The target is an RNA 2',3'-cyclic phosphodiesterase from Amycolatopsis: MLLFSAIVPPAQLAESLELRLGALRPQAPDARWTPPDRWHITLGFYGEAEETETRVDWLRKALAGQPAPVLRLEGAGTFSRVLYLGVYSESLIALATAAGAGAERPYLPHLAVARTTGDVPAELAQGLSRYVSEPWTAIEVVLMRSDPTPTGRRYSVVERFPLEVRPAGQASG

The starting design is a 75-residue minibinder: NLLAYLEAQAQAAVEQIKKIVEEAPDLTDDQIDQKFFEVIRKVLDYNILMKKVEELLPNPENEKYIRWASEILFP

Folding the sequences together gives this model.
Amino acid sequence: MLLFSAIVPPAQLAESLELRLGALRPQAPDARWTPPDRWHITLGFYGEAEETETRVDWLRKALAGQPAPVLRLEGAGTFSRVLYLGVYSESLIALATAAGAGAERPYLPHLAVARTTGDVPAELAQGLSRYVSEPWTAIEVVLMRSDPTPTGRRYSVVERFPLEVRPAGQASG
Amino acid sequence: NLLAYLEAQAQAAVEQIKKIVEEAPDLTDDQIDQKFFEVIRKVLDYNILMKKVEELLPNPENEKYIRWASEILFP
Repeated sequence: MLLFSAIVPPAQLAESLELRLGALRPQAPDARWTPPDRWHITLGFYGEAEETETRVDWLRKALAGQPAPVLRLEGAGTFSRVLYLGVYSESLIALATAAGAGAERPYLPHLAVARTTGDVPAELAQGLSRYVSEPWTAIEVVLMRSDPTPTGRRYSVVERFPLEVRPAGQASG
Repeated sequence: NLLAYLEAQAQAAVEQIKKIVEEAPDLTDDQIDQKFFEVIRKVLDYNILMKKVEELLPNPENEKYIRWASEILFP
């Protein structure tokens, strides 16, 4: 099993995104579309080199007092066999860095929506190039356990870490 | 010279992945997960790595391991 931390999009955004992706599915009949309950934005990726409890304690300290970022999904791209949506936020990189992102390789925030057997057809990313979601405030980070299965992976929430939500009008300083 | 370094690093990693795939019938899923993770986490350019891993595809049984590696690289 492997451990990673993530932000999960809110249900209303997931419903609207599912409708948008539904229009594209006929163009890629061989793609494996990520089900909405598996959509996430990875922050840190830890493997299982440490005990789960040690990682929980580490994340609790690392994320303590971190401000909740405002995010939106914007545009699309590909990593080899992965179709993803881009993530725009002024403060996500700082949160992801606190969770250990970018320590071993450059961090690019993304939300994977499909995986293919060969190269992702260019028309899929083009079909999402103008996509912009409603913004949302991410009020928590989740630590996820990922286990291999015959058909892919199973994700399980291990722990949740609340982020600091600031009242409107207190951002001066 | 940086590209040559990145290519050599990815080539060494794909040789290790190939060995893991050859050993896979004798390994548990957790052992495969850990072995792939340890090889992959050391690579700086995972797009180069994935291109080299995809060169294993003449054997259709390798598809599941290529998907496995991709899911670790791009969780």

The site on the target combines nonpolar surfaces (Leu2, Phe45, Phe79, Val82, Pro148) with many arginines (Arg32, Arg81, Arg105, Arg115, Arg153). The binder meets it with helices 2, 3 and 4 and a short C-terminal tail. Every structure and effect on binding here is a model's prediction, presumably sensible but never measured. Each mutant is compared with the parent, the best design so far.

I66V+R67Q is predicted to boost binding and becomes the parent. In binder helix 4, Arg67 sits beside the target's like-charged Arg32, whereas Gln67 hydrogen-bonds to it. Val66 gives up the isoleucine's contact with target Arg81. Relief of repulsion is a plausible cause, though neither mutation is tested alone.

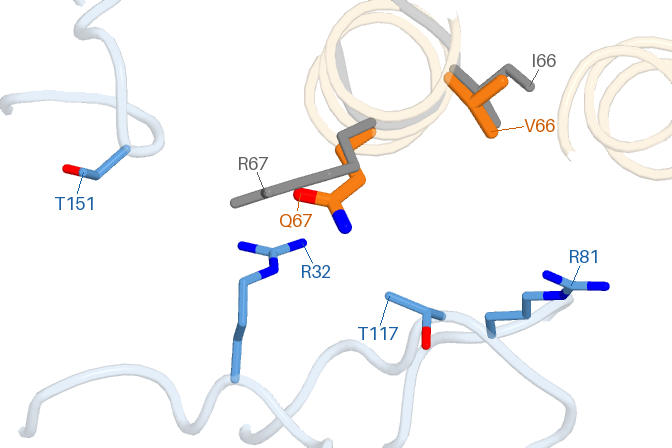
R67Q and I66V near target Arg32 and Arg81, with old side chains gray, new ones orange and target residues blue. Each close-up shows one of several predicted models, with close polar atoms joined by dashes; the text goes by what most predictions agree on, which may be fewer bonds.

D33S underperforms in silico. Asp33, in binder helix 2, rests against target Leu2 and Pro148 and forms a salt bridge with Arg153. Serine manages only a hydrogen bond to that arginine, suggesting that the lost charge and packing matter.

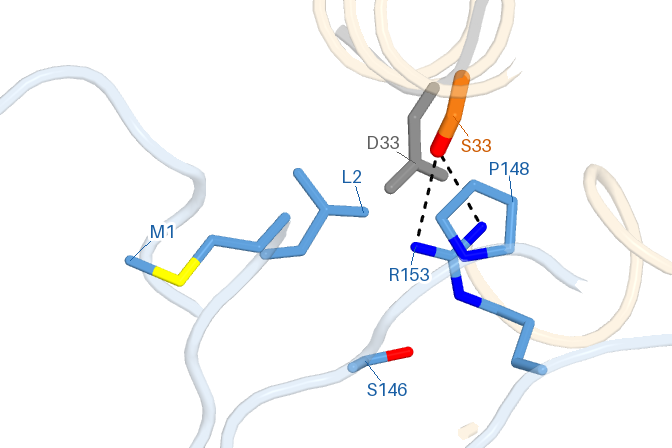
D33S with target Leu2, Pro148 and Arg153.

E71Q is predicted to diminish binding. Glu71 of helix 4 lies against target Arg115 and Arg153, while glutamine keeps only Arg153. A negative charge probably suits this positive stretch better than a neutral amide does.

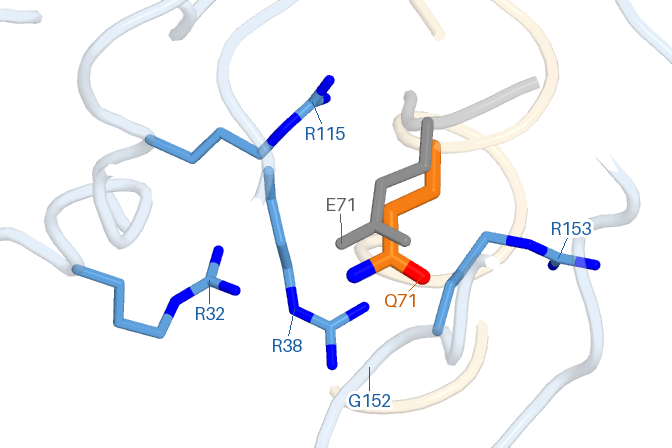
E71Q with target Arg115 and Arg153.

D30L is predicted to be severely damaging. Asp30 in helix 2 hydrogen-bonds to the backbone of target Met1. Leucine's side chain cannot, and binder Gln34 loses its own bond to Met1 too. These bonds seem to outweigh any cost of placing aspartate near the target's Asp147.

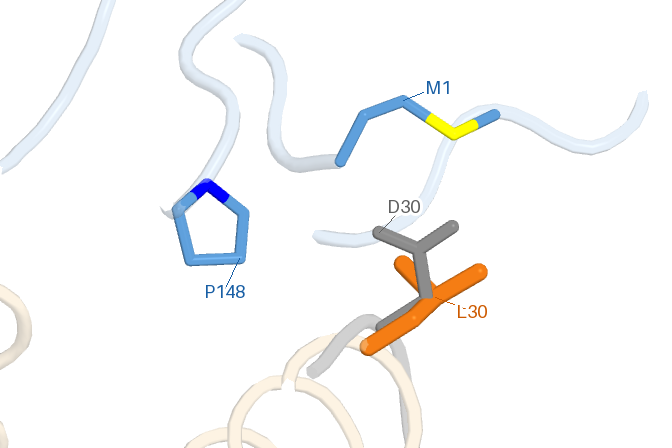
D30L with target Met1 and Pro148.

In silico, D33E+I40F underperforms the parent. Both mutations lie in helix 2. Glu33 retains the aspartate's packing and its salt bridge with target Arg153, while Phe40 loses the isoleucine's glancing contact with target Arg105. Binder Tyr46 and Met50 also leave target Phe79, but the contacts do not show which mutation is responsible.

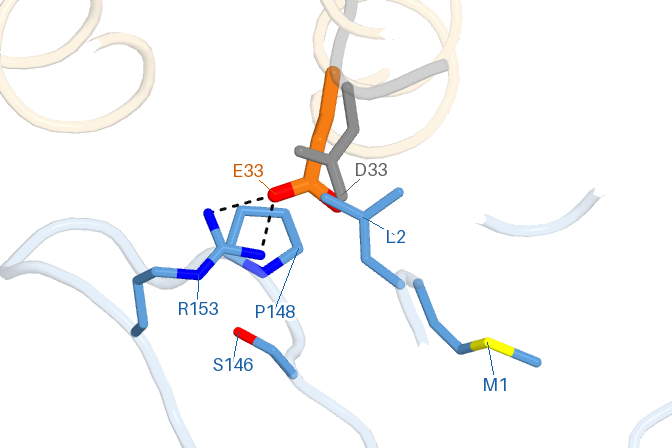
D33E with target Leu2, Pro148 and Arg153.

D29I+V43W is predicted to diminish binding sharply. Ile29 in helix 2 extends its contact from target Pro148 to Thr149 and Pro150, and loop residue Trp43, like the valine, only grazes target Arg105. Binder Asp30 and Gln34 both lose their hydrogen bonds to target Met1, which may cost more than the new packing returns.

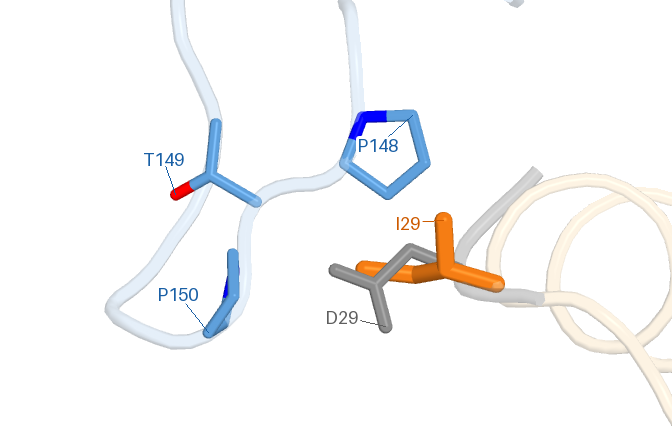
D29I with target Pro148, Thr149 and Pro150.

P75Q is predicted to be tolerated, with no clear gain, so proline stays. The binder's last residue keeps its contact with target Phe45 and its backbone bond to Thr42. It trades a bond to target His110 for bonds to His40 and Tyr155 and reaches Phe4, apparently an even exchange.

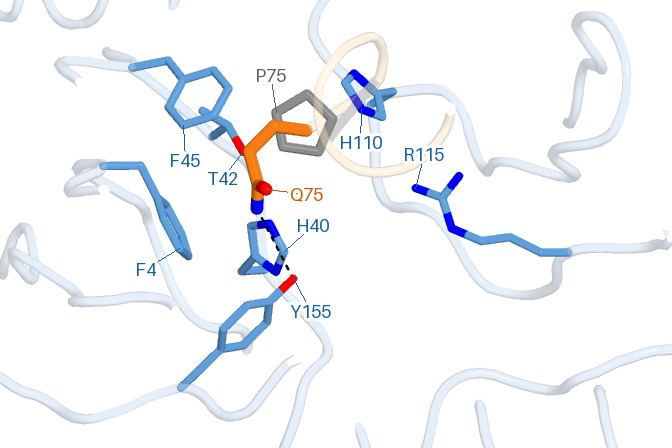
P75Q with target His40, Thr42, Phe45, His110 and Tyr155.

With W68Y, the design underperforms in silico. Either ring at this helix 4 position leans on target Pro148. The larger indole may cover the proline better, and the mutant also loses the bond from binder Gln34 to target Met1, but the cause is unclear.

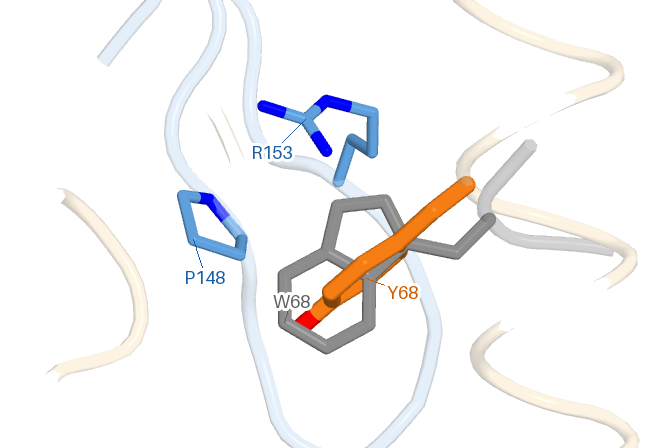
W68Y with target Pro148 and Arg153.

L73V outperforms the parent in silico and is carried forward. At the end of helix 4, leucine and valine both touch target Phe79. The smaller side chain is enough for that contact, though the contacts do not explain why it does better.

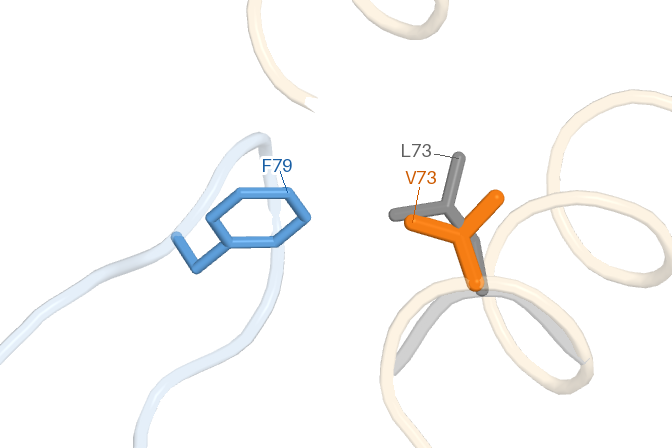
L73V with target Phe79.

L44W+F74N is predicted to be highly damaging. In the binder's tail, Phe74 nestles among target Phe79, Val82, Tyr84, Leu108 and His110, with a backbone bond to Arg115. Asparagine loses nearly all of this. Loop residue Trp44 gains contact with target Glu104, Arg105 and Pro106, so the vacated hydrophobic pocket is the likelier cause.

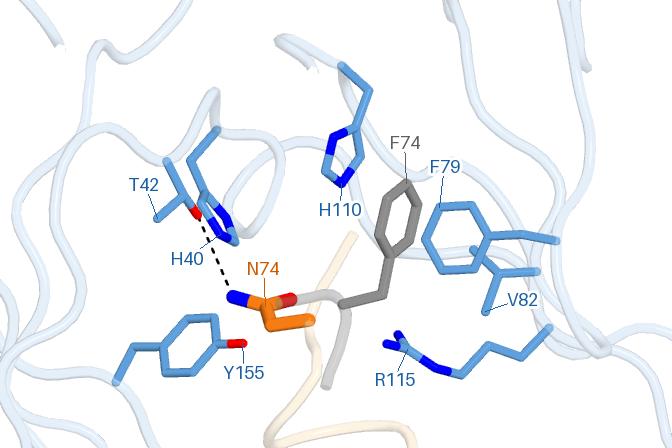
F74N with target Phe79, Val82, His110 and Arg115.

Q67E leaves predicted binding about unchanged and is not kept. Binder Gln67 hydrogen-bonds to target Arg32 and the Thr116 backbone, and glutamate replaces these bonds with a salt bridge to Arg32. A neutral polar partner appears to serve this arginine as well as an acidic one.

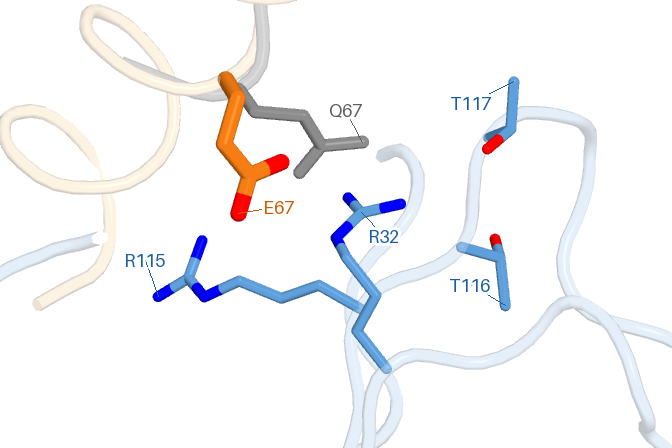
Q67E with target Arg32 and Thr116.

D29I on its own is predicted to diminish binding. Isoleucine adds target Pro150 to the Pro148 contact, but binder Asp30 again loses its bond to target Met1, and binder Asp33 comes off target Leu2. Both mutants containing Ile29 thus suggest that it unsettles its neighbours in helix 2.

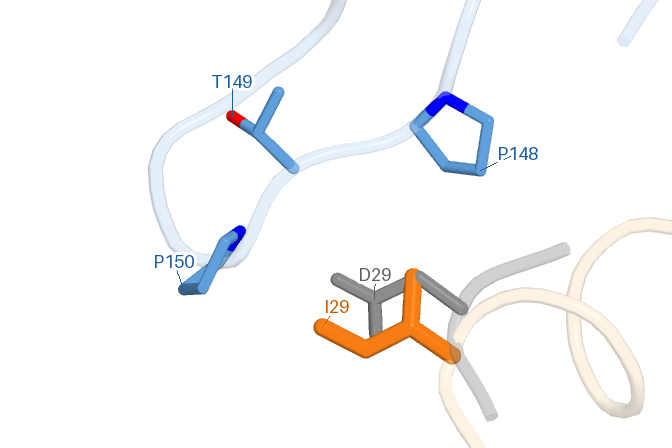
D29I beside target Pro148, Thr149 and Pro150.

M50V+Q67Y underperforms by a wide margin in silico. Val50 in helix 3 still touches target Phe79 and Ser80, while Tyr67 keeps the bond to target Arg32 but not to Thr116. Farther away, binder Arg41 and Val43 lose backbone bonds to target Arg105. The binder may be seated differently, through either mutation or both.

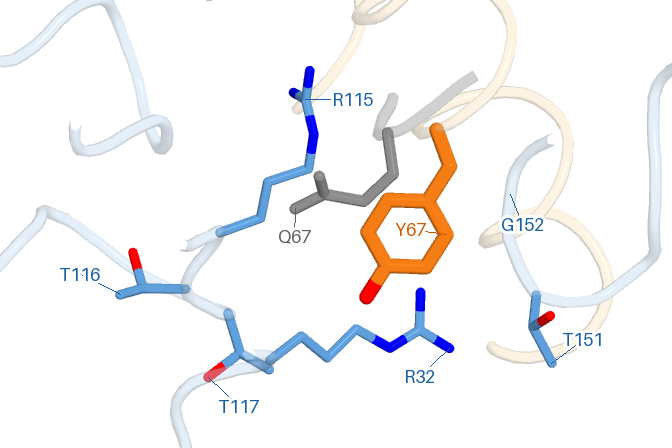
Q67Y with target Arg32 and Thr116.

For D33W+S70W, the prediction is greatly diminished binding. Trp33 still touches target Leu2 and Arg153 but forfeits the salt bridge and the Pro148 contact. In helix 4, Trp70 swaps serine's hydrogen bond to target Arg115 for contact with Phe79, Ser80 and Arg81, and binder Met50 loses its place there. Either bulky ring could be at fault, since each removes a polar link to an arginine.

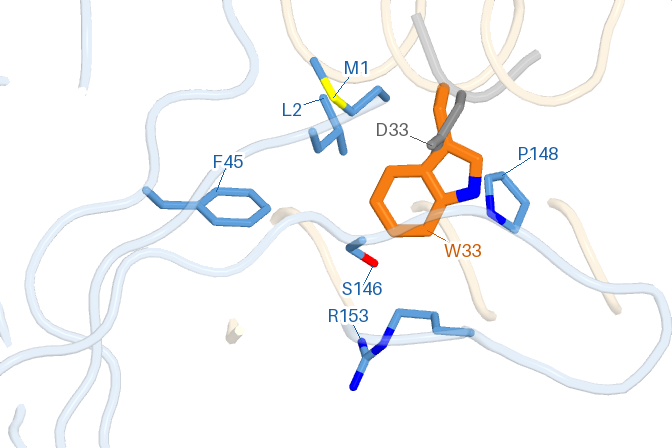
D33W with target Leu2, Pro148 and Arg153.

F74H is predicted to be damaging. Histidine preserves the contacts with target Phe79 and Val82 and the backbone bond to Arg115, but no longer reaches Tyr84, Leu108 or His110. This single mutation supports the idea that the pocket prefers a larger, nonpolar ring.

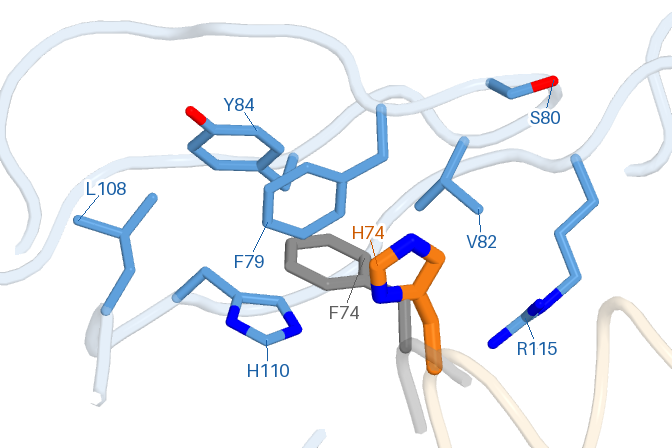
F74H with target Phe79, Val82, Tyr84, Leu108 and His110.

E54Y+I72Y underperforms badly in silico. Tyr54 in helix 3 stays against target Arg81 but lacks glutamate's charge and its hydrogen bond to target Ser80. Tyr72 in helix 4 keeps target Leu2 and gains a backbone bond to Arg105, but loses Phe45. Poorer charge pairing and a poorer hydrophobic fit could both contribute.

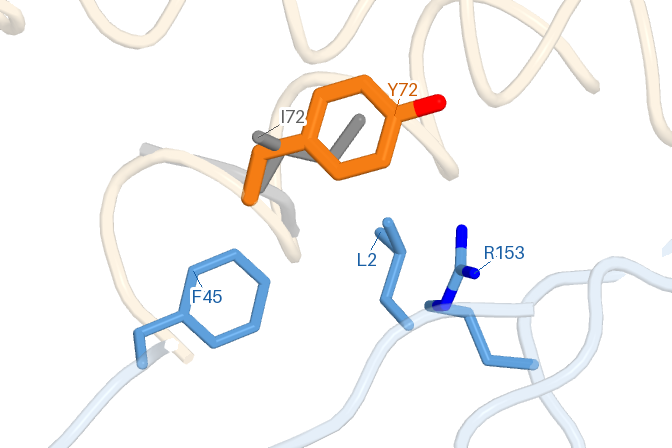
I72Y with target Leu2 and Phe45.

Y46G is predicted to be advantageous and joins the parent. The binder's Tyr46, in helix 3, lies against target Phe79 and Arg105, whereas glycine hardly reaches Arg105. Binder Asn47 now bonds to the target's Ser80 backbone, binder Glu63 pairs with target Arg81, and the backbone of binder Val73 bonds to target Arg105. Some other contacts lapse, but removing the ring may let the helices settle more favorably.

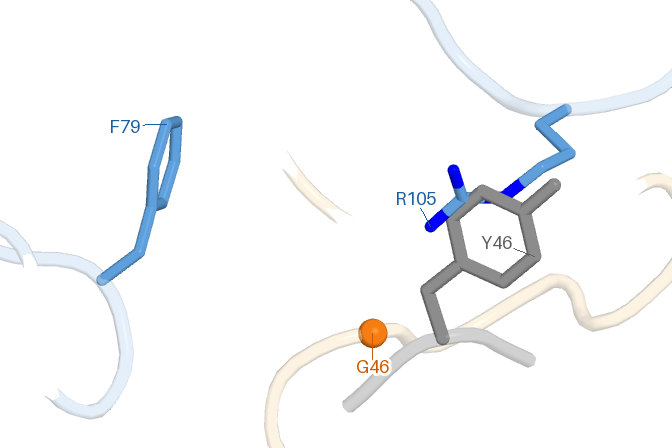
Y46G with target Phe79 and Arg105.

D26E+S70N is predicted to boost binding, and both mutations are kept. Asn70 retains serine's hydrogen bonds to target Arg115, adds one to the Ser80 backbone and touches Arg81. Position 26 in binder helix 1 has no lasting target contact before or after, so Asn70 is the likelier contributor, although it is not tested alone.

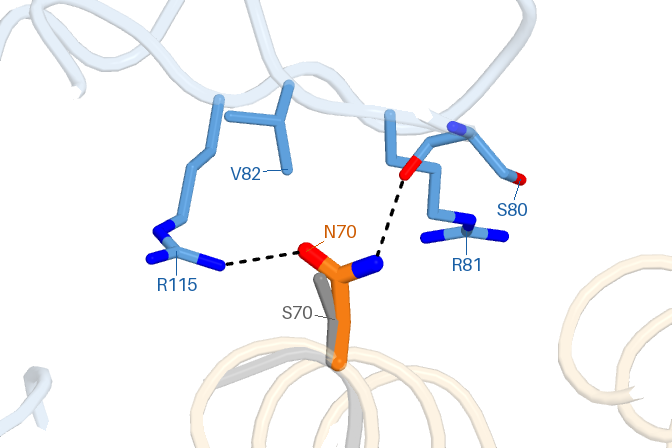
S70N with target Ser80, Arg81 and Arg115.

The best design carries D26E+Y46G+I66V+R67Q+S70N+L73V, has a confidently predicted interface and far outperforms the start in silico: NLLAYLEAQAQAAVEQIKKIVEEAPELTDDQIDQKFFEVIRKVLDGNILMKKVEELLPNPENEKYVQWANEIVFP

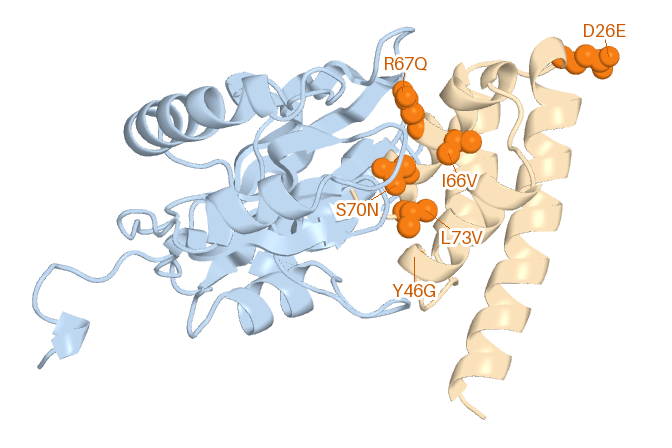
The final complex, with the target pale blue, the binder pale orange and side chains that differ from the start as orange spheres.

Against this target, the predictions favor hydrophobic anchors surrounded by well-placed polar groups. Binder Phe74 fills the pocket by target Phe79 and Val82, where phenylalanine does better than histidine. Binder Phe37 and Ile72 cover target Leu2 and Phe45, although neither is mutated alone. Tryptophan is preferred to tyrosine at binder position 68, against target Pro148, and valine to leucine at 73.

In helix 2, the predictions favor aspartate at 29, 30 and 33, preserving the bonds to the target's Met1 backbone and Arg153. The target's other arginines are best met by acids or amides: binder Glu71 by target Arg115, Gln67 or Glu67 by target Arg32, and probably Asn70 between target Arg115 and Ser80. At binder position 46, glycine does better than tyrosine.

The things to avoid are removing the acids at binder positions 29, 30, 33 and 71, putting a polar residue at 74, and probably placing a positive charge beside target Arg32. Added bulk also calls for caution: every double mutant that introduces a large aromatic residue underperforms in silico, even when the new ring touches more of the target.